# Mutating a minibinder against a DUF503 domain-containing protein

The target is a bacterial DUF503 domain-containing protein.

Target sequence: MIIGTLIMSIHIPASESLKGKRAVLRSPLTRTRNSFNVSIAEVDHLDKWQRATIGVACVNTDQKHANATLDKVVELWNRESDLQILDYDISLETIGLEWS

Starting binder sequence: SPEESRRRIRRKRESVVPPGDLAPVLGDVVERAARKYGLSAETLEKVLELIERFAAEGKISPKSFEELKRQIKRLIAEAARQ

This is the structural model for those sequences.
Amino acid sequence: MIIGTLIMSIHIPASESLKGKRAVLRSPLTRTRNSFNVSIAEVDHLDKWQRATIGVACVNTDQKHANATLDKVVELWNRESDLQILDYDISLETIGLEWS
Amino acid sequence: SPEESRRRIRRKRESVVPPGDLAPVLGDVVERAARKYGLSAETLEKVLELIERFAAEGKISPKSFEELKRQIKRLIAEAARQ
Repeated sequence: MIIGTLIMSIHIPASESLKGKRAVLRSPLTRTRNSFNVSIAEVDHLDKWQRATIGVACVNTDQKHANATLDKVVELWNRESDLQILDYDISLETIGLEWS
Repeated sequence: SPEESRRRIRRKRESVVPPGDLAPVLGDVVERAARKYGLSAETLEKVLELIERFAAEGKISPKSFEELKRQIKRLIAEAARQ
């Protein structure tokens, strides 16, 4: 079993309120949830108007598929015109590959 | 300048991404996977070990870690009864 995680640091240059930030994030969050078998949420900078940290997790039986899923999430967010990805980190963890 | 040197410690390639609290997304995906795949108690115990490592690495807040640990332990107990 593979547990994949993705953390994205986001800048929202035109946001002037927490409400404005939520409006920018709503579409990519919804599309990510609908397009991929992942869990996604804002996980830090909740009180910042122009920053967000987005956390993503997935489970897969195949490391290649887990990595491809998280790469596709990054691609989806990178196409958003109203935000910028400042940095991201993908991690894949293998669980229970060995029988006992 | 010294301040400029301090800022470079937080370079992209050195994992400048803040740890964030992964507990909500991890708890959700593990619980969904346990139901979908019928994860064994042994597999869930290994997930708990991973969660403990993530907490030690600062990827899970101390408050959320205790709640996530209880969630995983409930899944372990449920799997052991089946």

All structures and outcomes described here are computed predictions, and none comes from an experiment.

1. Q: The starting design is the first baseline. What does the mutation E3R, in the binder's first helix, do to it? A: The variant ranks about the same, so the baseline stays. Neither glutamate nor arginine makes a lasting contact with the target here, which may be why reversing the charge matters little, although the binder's pose shifts.

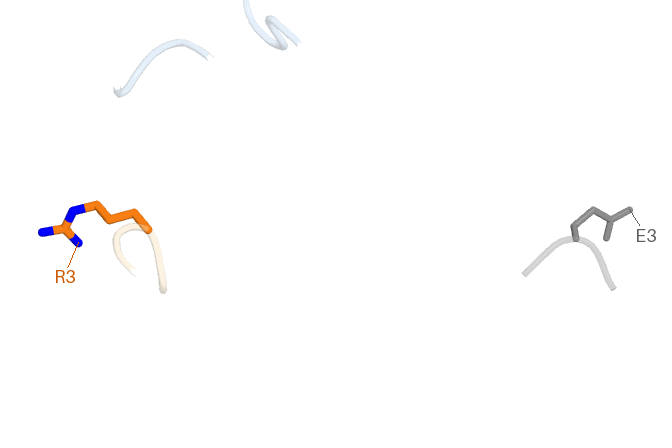
Close-up of E3R with the old binder overlaid on the new pose, the old side chain in gray and the new one in orange; target residues, blue in these views, are too distant to appear. Each close-up shows one of several predicted models, with close polar atoms joined by dashes; only those that persist from model to model count as bonds in the text.

2. Q: How does R6S, also in helix 1, compare with the baseline? A: Predicted affinity is essentially unchanged, and the mutation is not kept. The long, positive arginine has no steady partner on the target, and the small, polar serine finds none either.

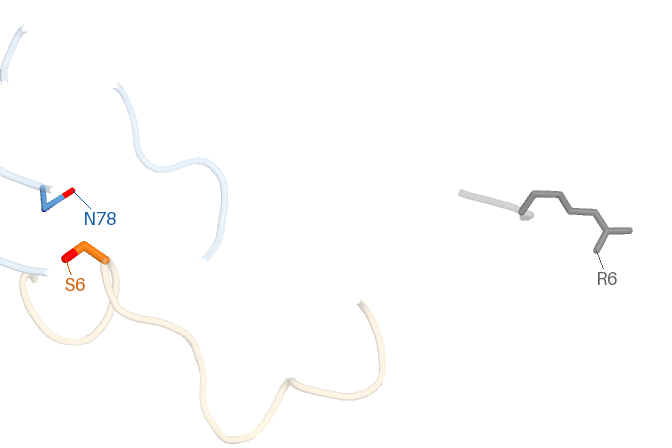
R6S near target N78, with the old binder overlaid on the new pose.

3. Q: What follows from D28A in the binder's second helix? A: It is predicted to destabilize the complex, so D28 stays. The aspartate rests against target S39 and forms a hydrogen bond with it. Alanine has no polar group to offer the serine hydroxyl and only grazes that residue, so the lost hydrogen bond is a likely cause.

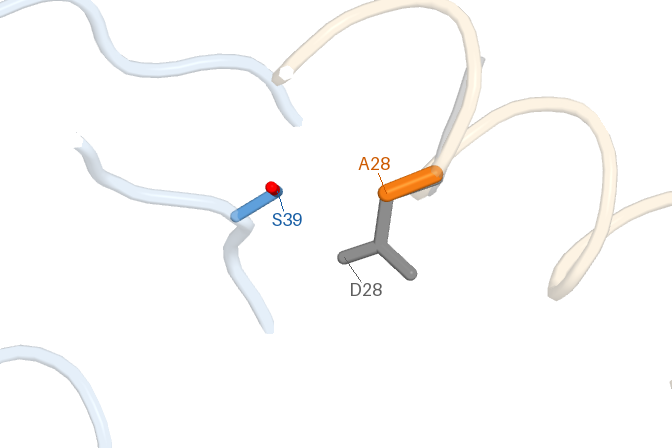
D28A beside target S39.

4. Q: How does the binder fare with L26H+L50Q, in helices 2 and 3 respectively? A: It ranks far lower, and both leucines are retained. In the baseline, binder L50 sits against target I3, E93 and I95, while binder L26 lightly brushes target I3, T5 and A57. The variant cannot be placed reliably on the target, so its contacts are unknown. Polar side chains probably suit this largely hydrophobic strand surface poorly, but the round does not separate the two mutations.

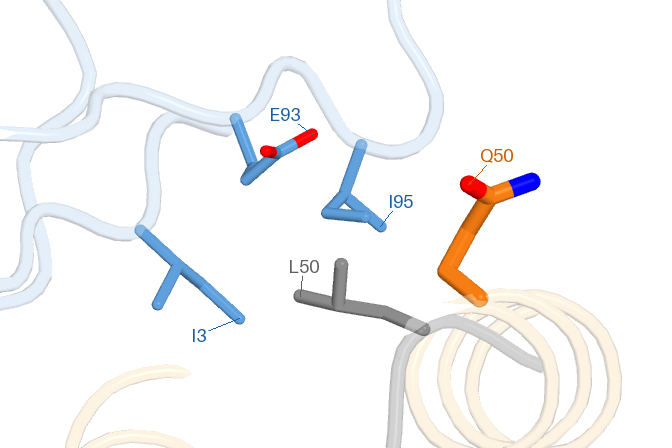
L50Q with target I3, E93 and I95, the variant overlaid on the earlier design's pose.

5. Q: What is the effect of P18N+D28I, which changes the loop before helix 2 and the helix itself? A: The modelled interface deteriorates, and the pair is dropped. Binder P18 lies against target H45, whereas the asparagine only skims target I7, D44, H45 and T53. Isoleucine at position 28 still meets target S39 but cannot form the side-chain hydrogen bond. The pose shifts and binder Y37 gains contact with target T61, apparently without making up the difference. The missing hydrogen bond echoes round 3, though the loop change may also contribute.

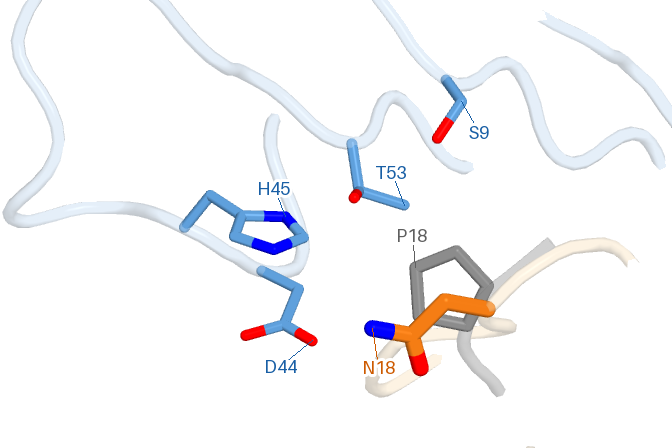
P18N with target S9, D44, H45 and T53.

6. Q: What happens with R8E+S15G, both in the loop between helices 1 and 2? A: Predicted affinity rises, and this variant becomes the baseline. Neither original residue has a steady target contact. Now binder E8 forms a backbone-to-backbone hydrogen bond with target L92, and binder G15 just reaches target D87. Since the new bond uses the main chain, it does not show a need for glutamate's charge. Glycine's flexibility may help the loop settle along the target, but neither mutation can be credited alone.

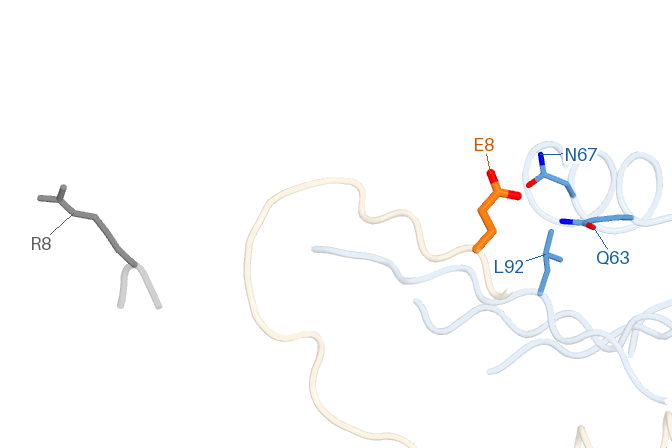
R8E with target Q63, N67 and L92, the old binder overlaid on the new pose.

7. Q: Where does L39M+K59E, in the loops on either side of helix 3, rank? A: Far lower than the baseline, so neither mutation is carried forward. Methionine contacts target M1 just as leucine does. Binder K59 lightly touches target D89, whereas the glutamate has no stable contact, and binder V17 also comes away from target I7 and Y88. Placing a negative charge near D89 could be unfavorable, though a cost from methionine cannot be excluded.

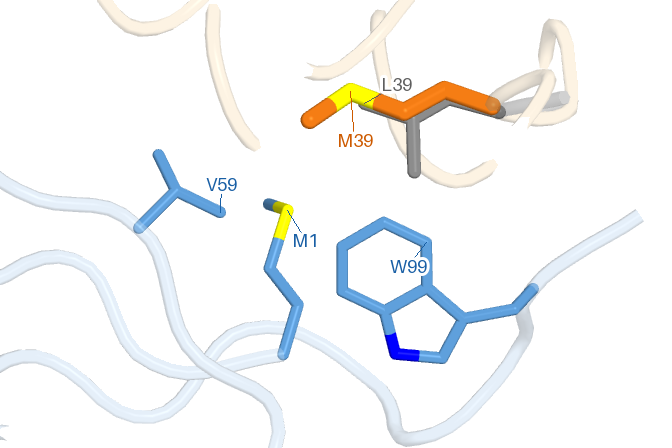
L39M with target M1, V59 and W99.

8. Q: What does R6S+K59R, in helix 1 and the loop after helix 3, do? A: It leaves the ranking about level, and the baseline stands. Serine gives up the glancing contacts that binder R6 now has with target L92 and T94. Arginine at position 59 keeps the positive charge and brushes target T5 and S91 instead of D89, while binder R10 gains a salt bridge to D89. Binder V17 again leaves target I7 and Y88, so that loss alone is unlikely to explain round 7.

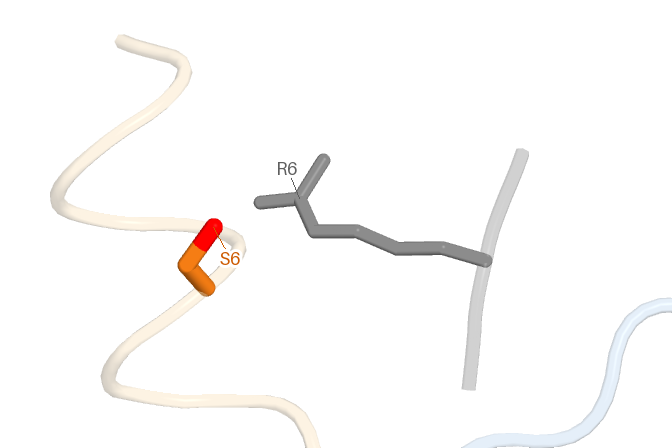
R6S with the old binder overlaid on the new pose and no target residue near enough to show.

9. Q: And what does K59R do by itself? A: Predicted affinity holds roughly steady, so K59 remains. The arginine forms a hydrogen bond to target T5 and a salt bridge with target D89, where lysine makes only slight contact. Meanwhile binder P18 gains target I7, and binder V17 loses I7 and Y88. These changes may offset one another, and polar contacts often yield little because the groups involved must give up interactions with water.

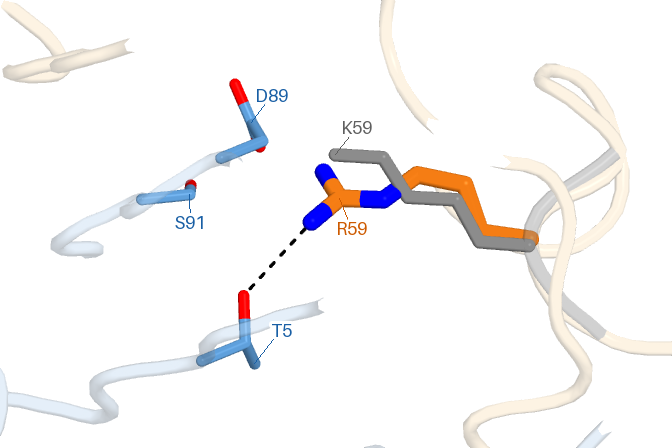
K59R with target T5, D89 and S91.

10. Q: How does D28Q+E42R, in helices 2 and 3, affect the complex? A: The modelled interface is neither better nor worse to any clear degree, and the pair is not adopted. Glutamine preserves both the packing and the hydrogen bond with target S39. Binder R42 reaches target E98, whereas E42 has no regular partner. Set beside rounds 3 and 5, this suggests that position 28 needs hydrogen bonding more than negative charge.

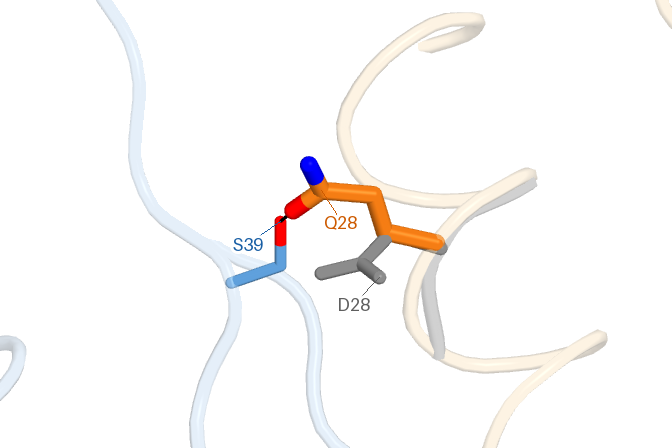
D28Q beside target S39.

11. Q: What comes of E4P+E14R, in helix 1 and the following loop? A: The design ranks alongside the baseline, which is kept. Binder E4 only grazes target W99, while the proline makes a main-chain hydrogen bond with the backbone of target G96. At position 14, arginine loses the glutamate's faint contact with target D87. An added backbone bond evidently does not guarantee a higher rank.

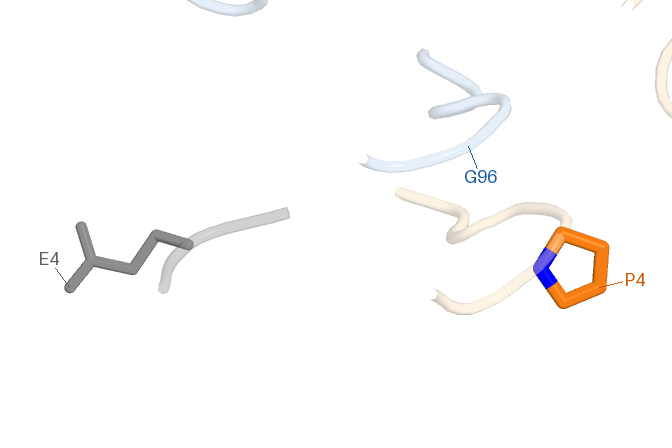
E4P near target G96, with the old binder overlaid on the new pose.

12. Q: What is the result of D28M+V29S, at neighboring positions in helix 2? A: The pair is expected to reduce affinity and is set aside. Methionine touches target S39 without the aspartate's hydrogen bond. Binder V29 covers target A57, C58 and V59; serine keeps A57 and C58 and adds hydrogen bonds to S39 and the A57 backbone, but loses V59. Elsewhere, binder L26 settles onto target A57, and binder V17 leaves target I7 and Y88. The new polar bonds seem not to repay the lost bond at position 28, the reduced hydrophobic contact at 29, or both.

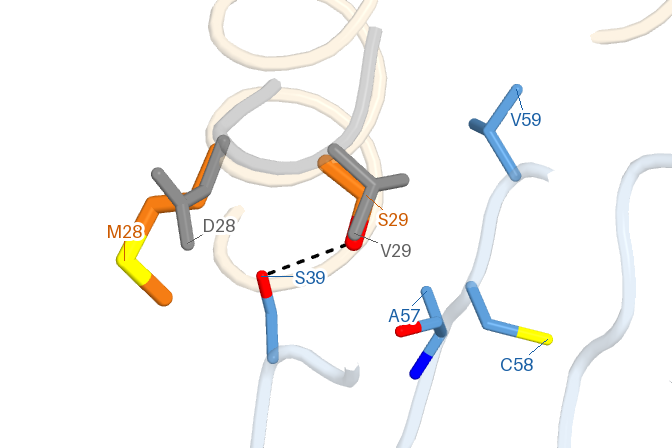
D28M+V29S with target S39, A57, C58 and V59.

13. Q: How does the complex respond to V25E in helix 2? A: Predicted affinity falls sharply, and V25 stays. The valine nestles among target S39, I40, G55 and A57, while the glutamate variant has no dependable modelled pose. This single mutation isolates the position's importance. A longer, charged side chain probably fits badly against this compact, uncharged patch, where nothing would balance its buried charge.

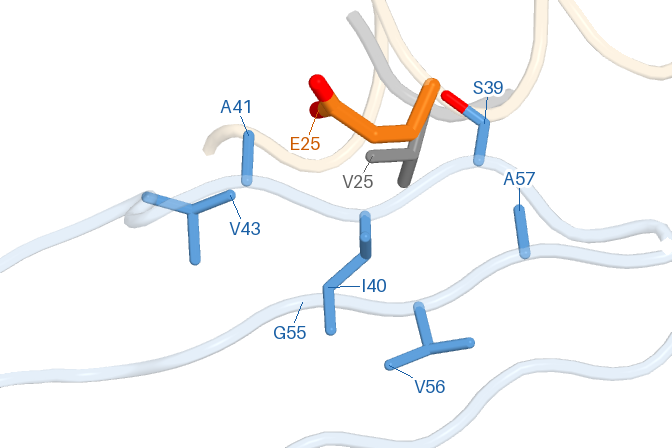
V25E with target S39, I40, A41, V43, G55, V56 and A57.

14. Q: What does E8Q+E14G do in the loop after helix 1? A: The ranking hardly moves, so the baseline is unchanged. Binder Q8 lacks the backbone hydrogen bond to target L92, and position 14 trades a slight contact with target D87 for slight ones with D89 and I90. Binder P18 gains target I7 as binder V17 loses target Y88. The L92 bond appears dispensable here, which cautions against treating it as the whole explanation for round 6.

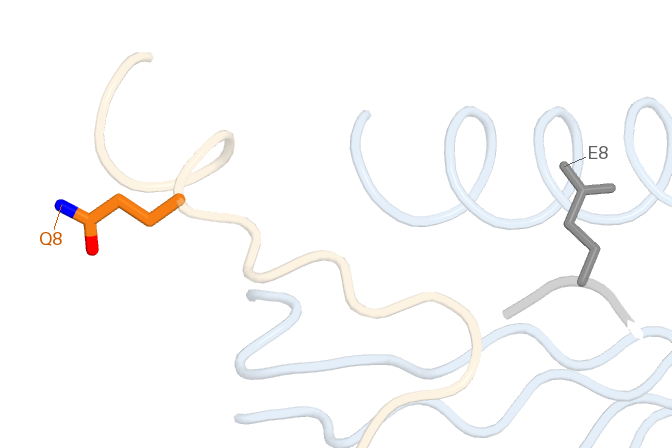
E8Q with the old binder overlaid on the new pose and no target residue within drawing range.

15. Q: How does V25F+V30A, both in helix 2, compare? A: It is predicted to destabilize the complex greatly, and both valines remain. In the baseline, binder V25 fits against the patch around target G55 and A57, while binder V30 only brushes target I3. No trustworthy pose emerges for the variant. Phenylalanine is hydrophobic but may be too bulky for the valine's place, although V30A could share the blame.

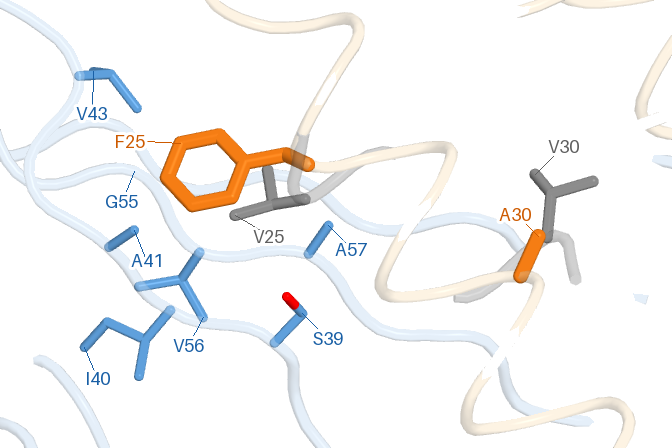
V25F+V30A with target S39, I40, A41, V43, G55, V56 and A57.

16. Q: What is the effect of P19M, in the loop leading into helix 2? A: The modelled interface improves, and the variant becomes the baseline. Proline grazes target D44, and methionine makes only light contact with target I7, D44 and T53. The larger change is next door, where binder P18 now lies against target I7, D87 and Y88 as binder V17 releases I7 and Y88. Removing a rigid proline may let the loop seat itself better, since methionine's own contacts explain little.

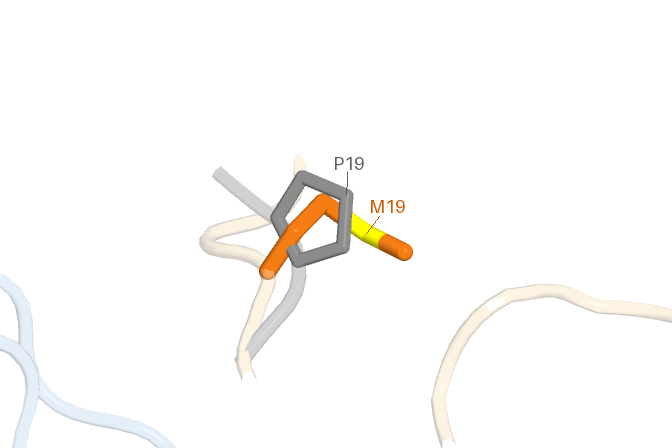
P19M, with no target residue close enough to be shown.

The best design carries R8E+S15G+P19M. It ranks far higher than the starting design, and its interface is predicted with confidence.

Final binder sequence: SPEESRREIRRKREGVVPMGDLAPVLGDVVERAARKYGLSAETLEKVLELIERFAAEGKISPKSFEELKRQIKRLIAEAARQ

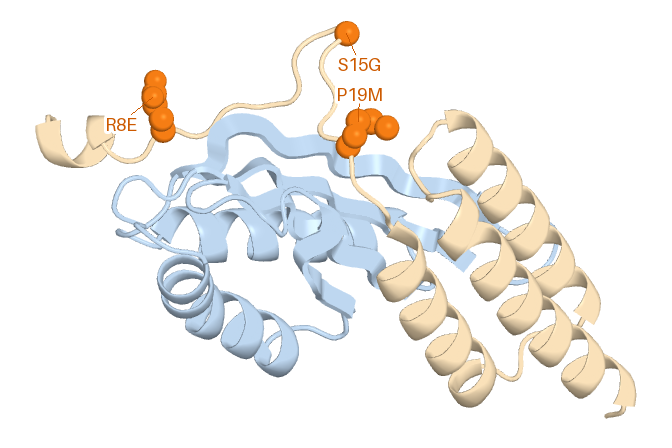
The whole final complex, with the target in pale blue, the binder in pale orange and the side chains that differ from the start as orange spheres.

Against this target, the predictions favor hydrophobic side chains from helices 2 and 3 laid across the target's strands. The clearest case is a compact, nonpolar residue at binder position 25, facing target S39, I40, G55 and A57. Binder V29 on target A57, C58 and V59, and binder L50 on target I3, E93 and I95, also appear worth keeping, though both are mutated only in pairs. Binder L22, A33, L39, V47 and F54 complete this modelled surface.

Among polar contacts, the predictions favor a side chain at binder position 28 that can hydrogen bond to target S39, such as aspartate or glutamine. The final model also joins binder D21 to target V43 through their backbones, binder R32 to target N37 and V38 by hydrogen bonds, and binder R53 to target E93 by a salt bridge, although no round tests these positions. The gains all come from the loop between helices 1 and 2, where shape seems to matter: binder K12 ends up bonded to the backbone of target Y88, binder V17 rests on target D89, and binder P18 covers target I7, S9, D87 and Y88.

The predictions argue against a negative charge at binder position 25 and against removing the hydrogen-bonding group at 28. With less certainty, because the evidence comes from paired mutations, they also disfavor a bulky ring at 25, polar replacements at 26, 29 and 50, and an acidic residue at 59 near target D89.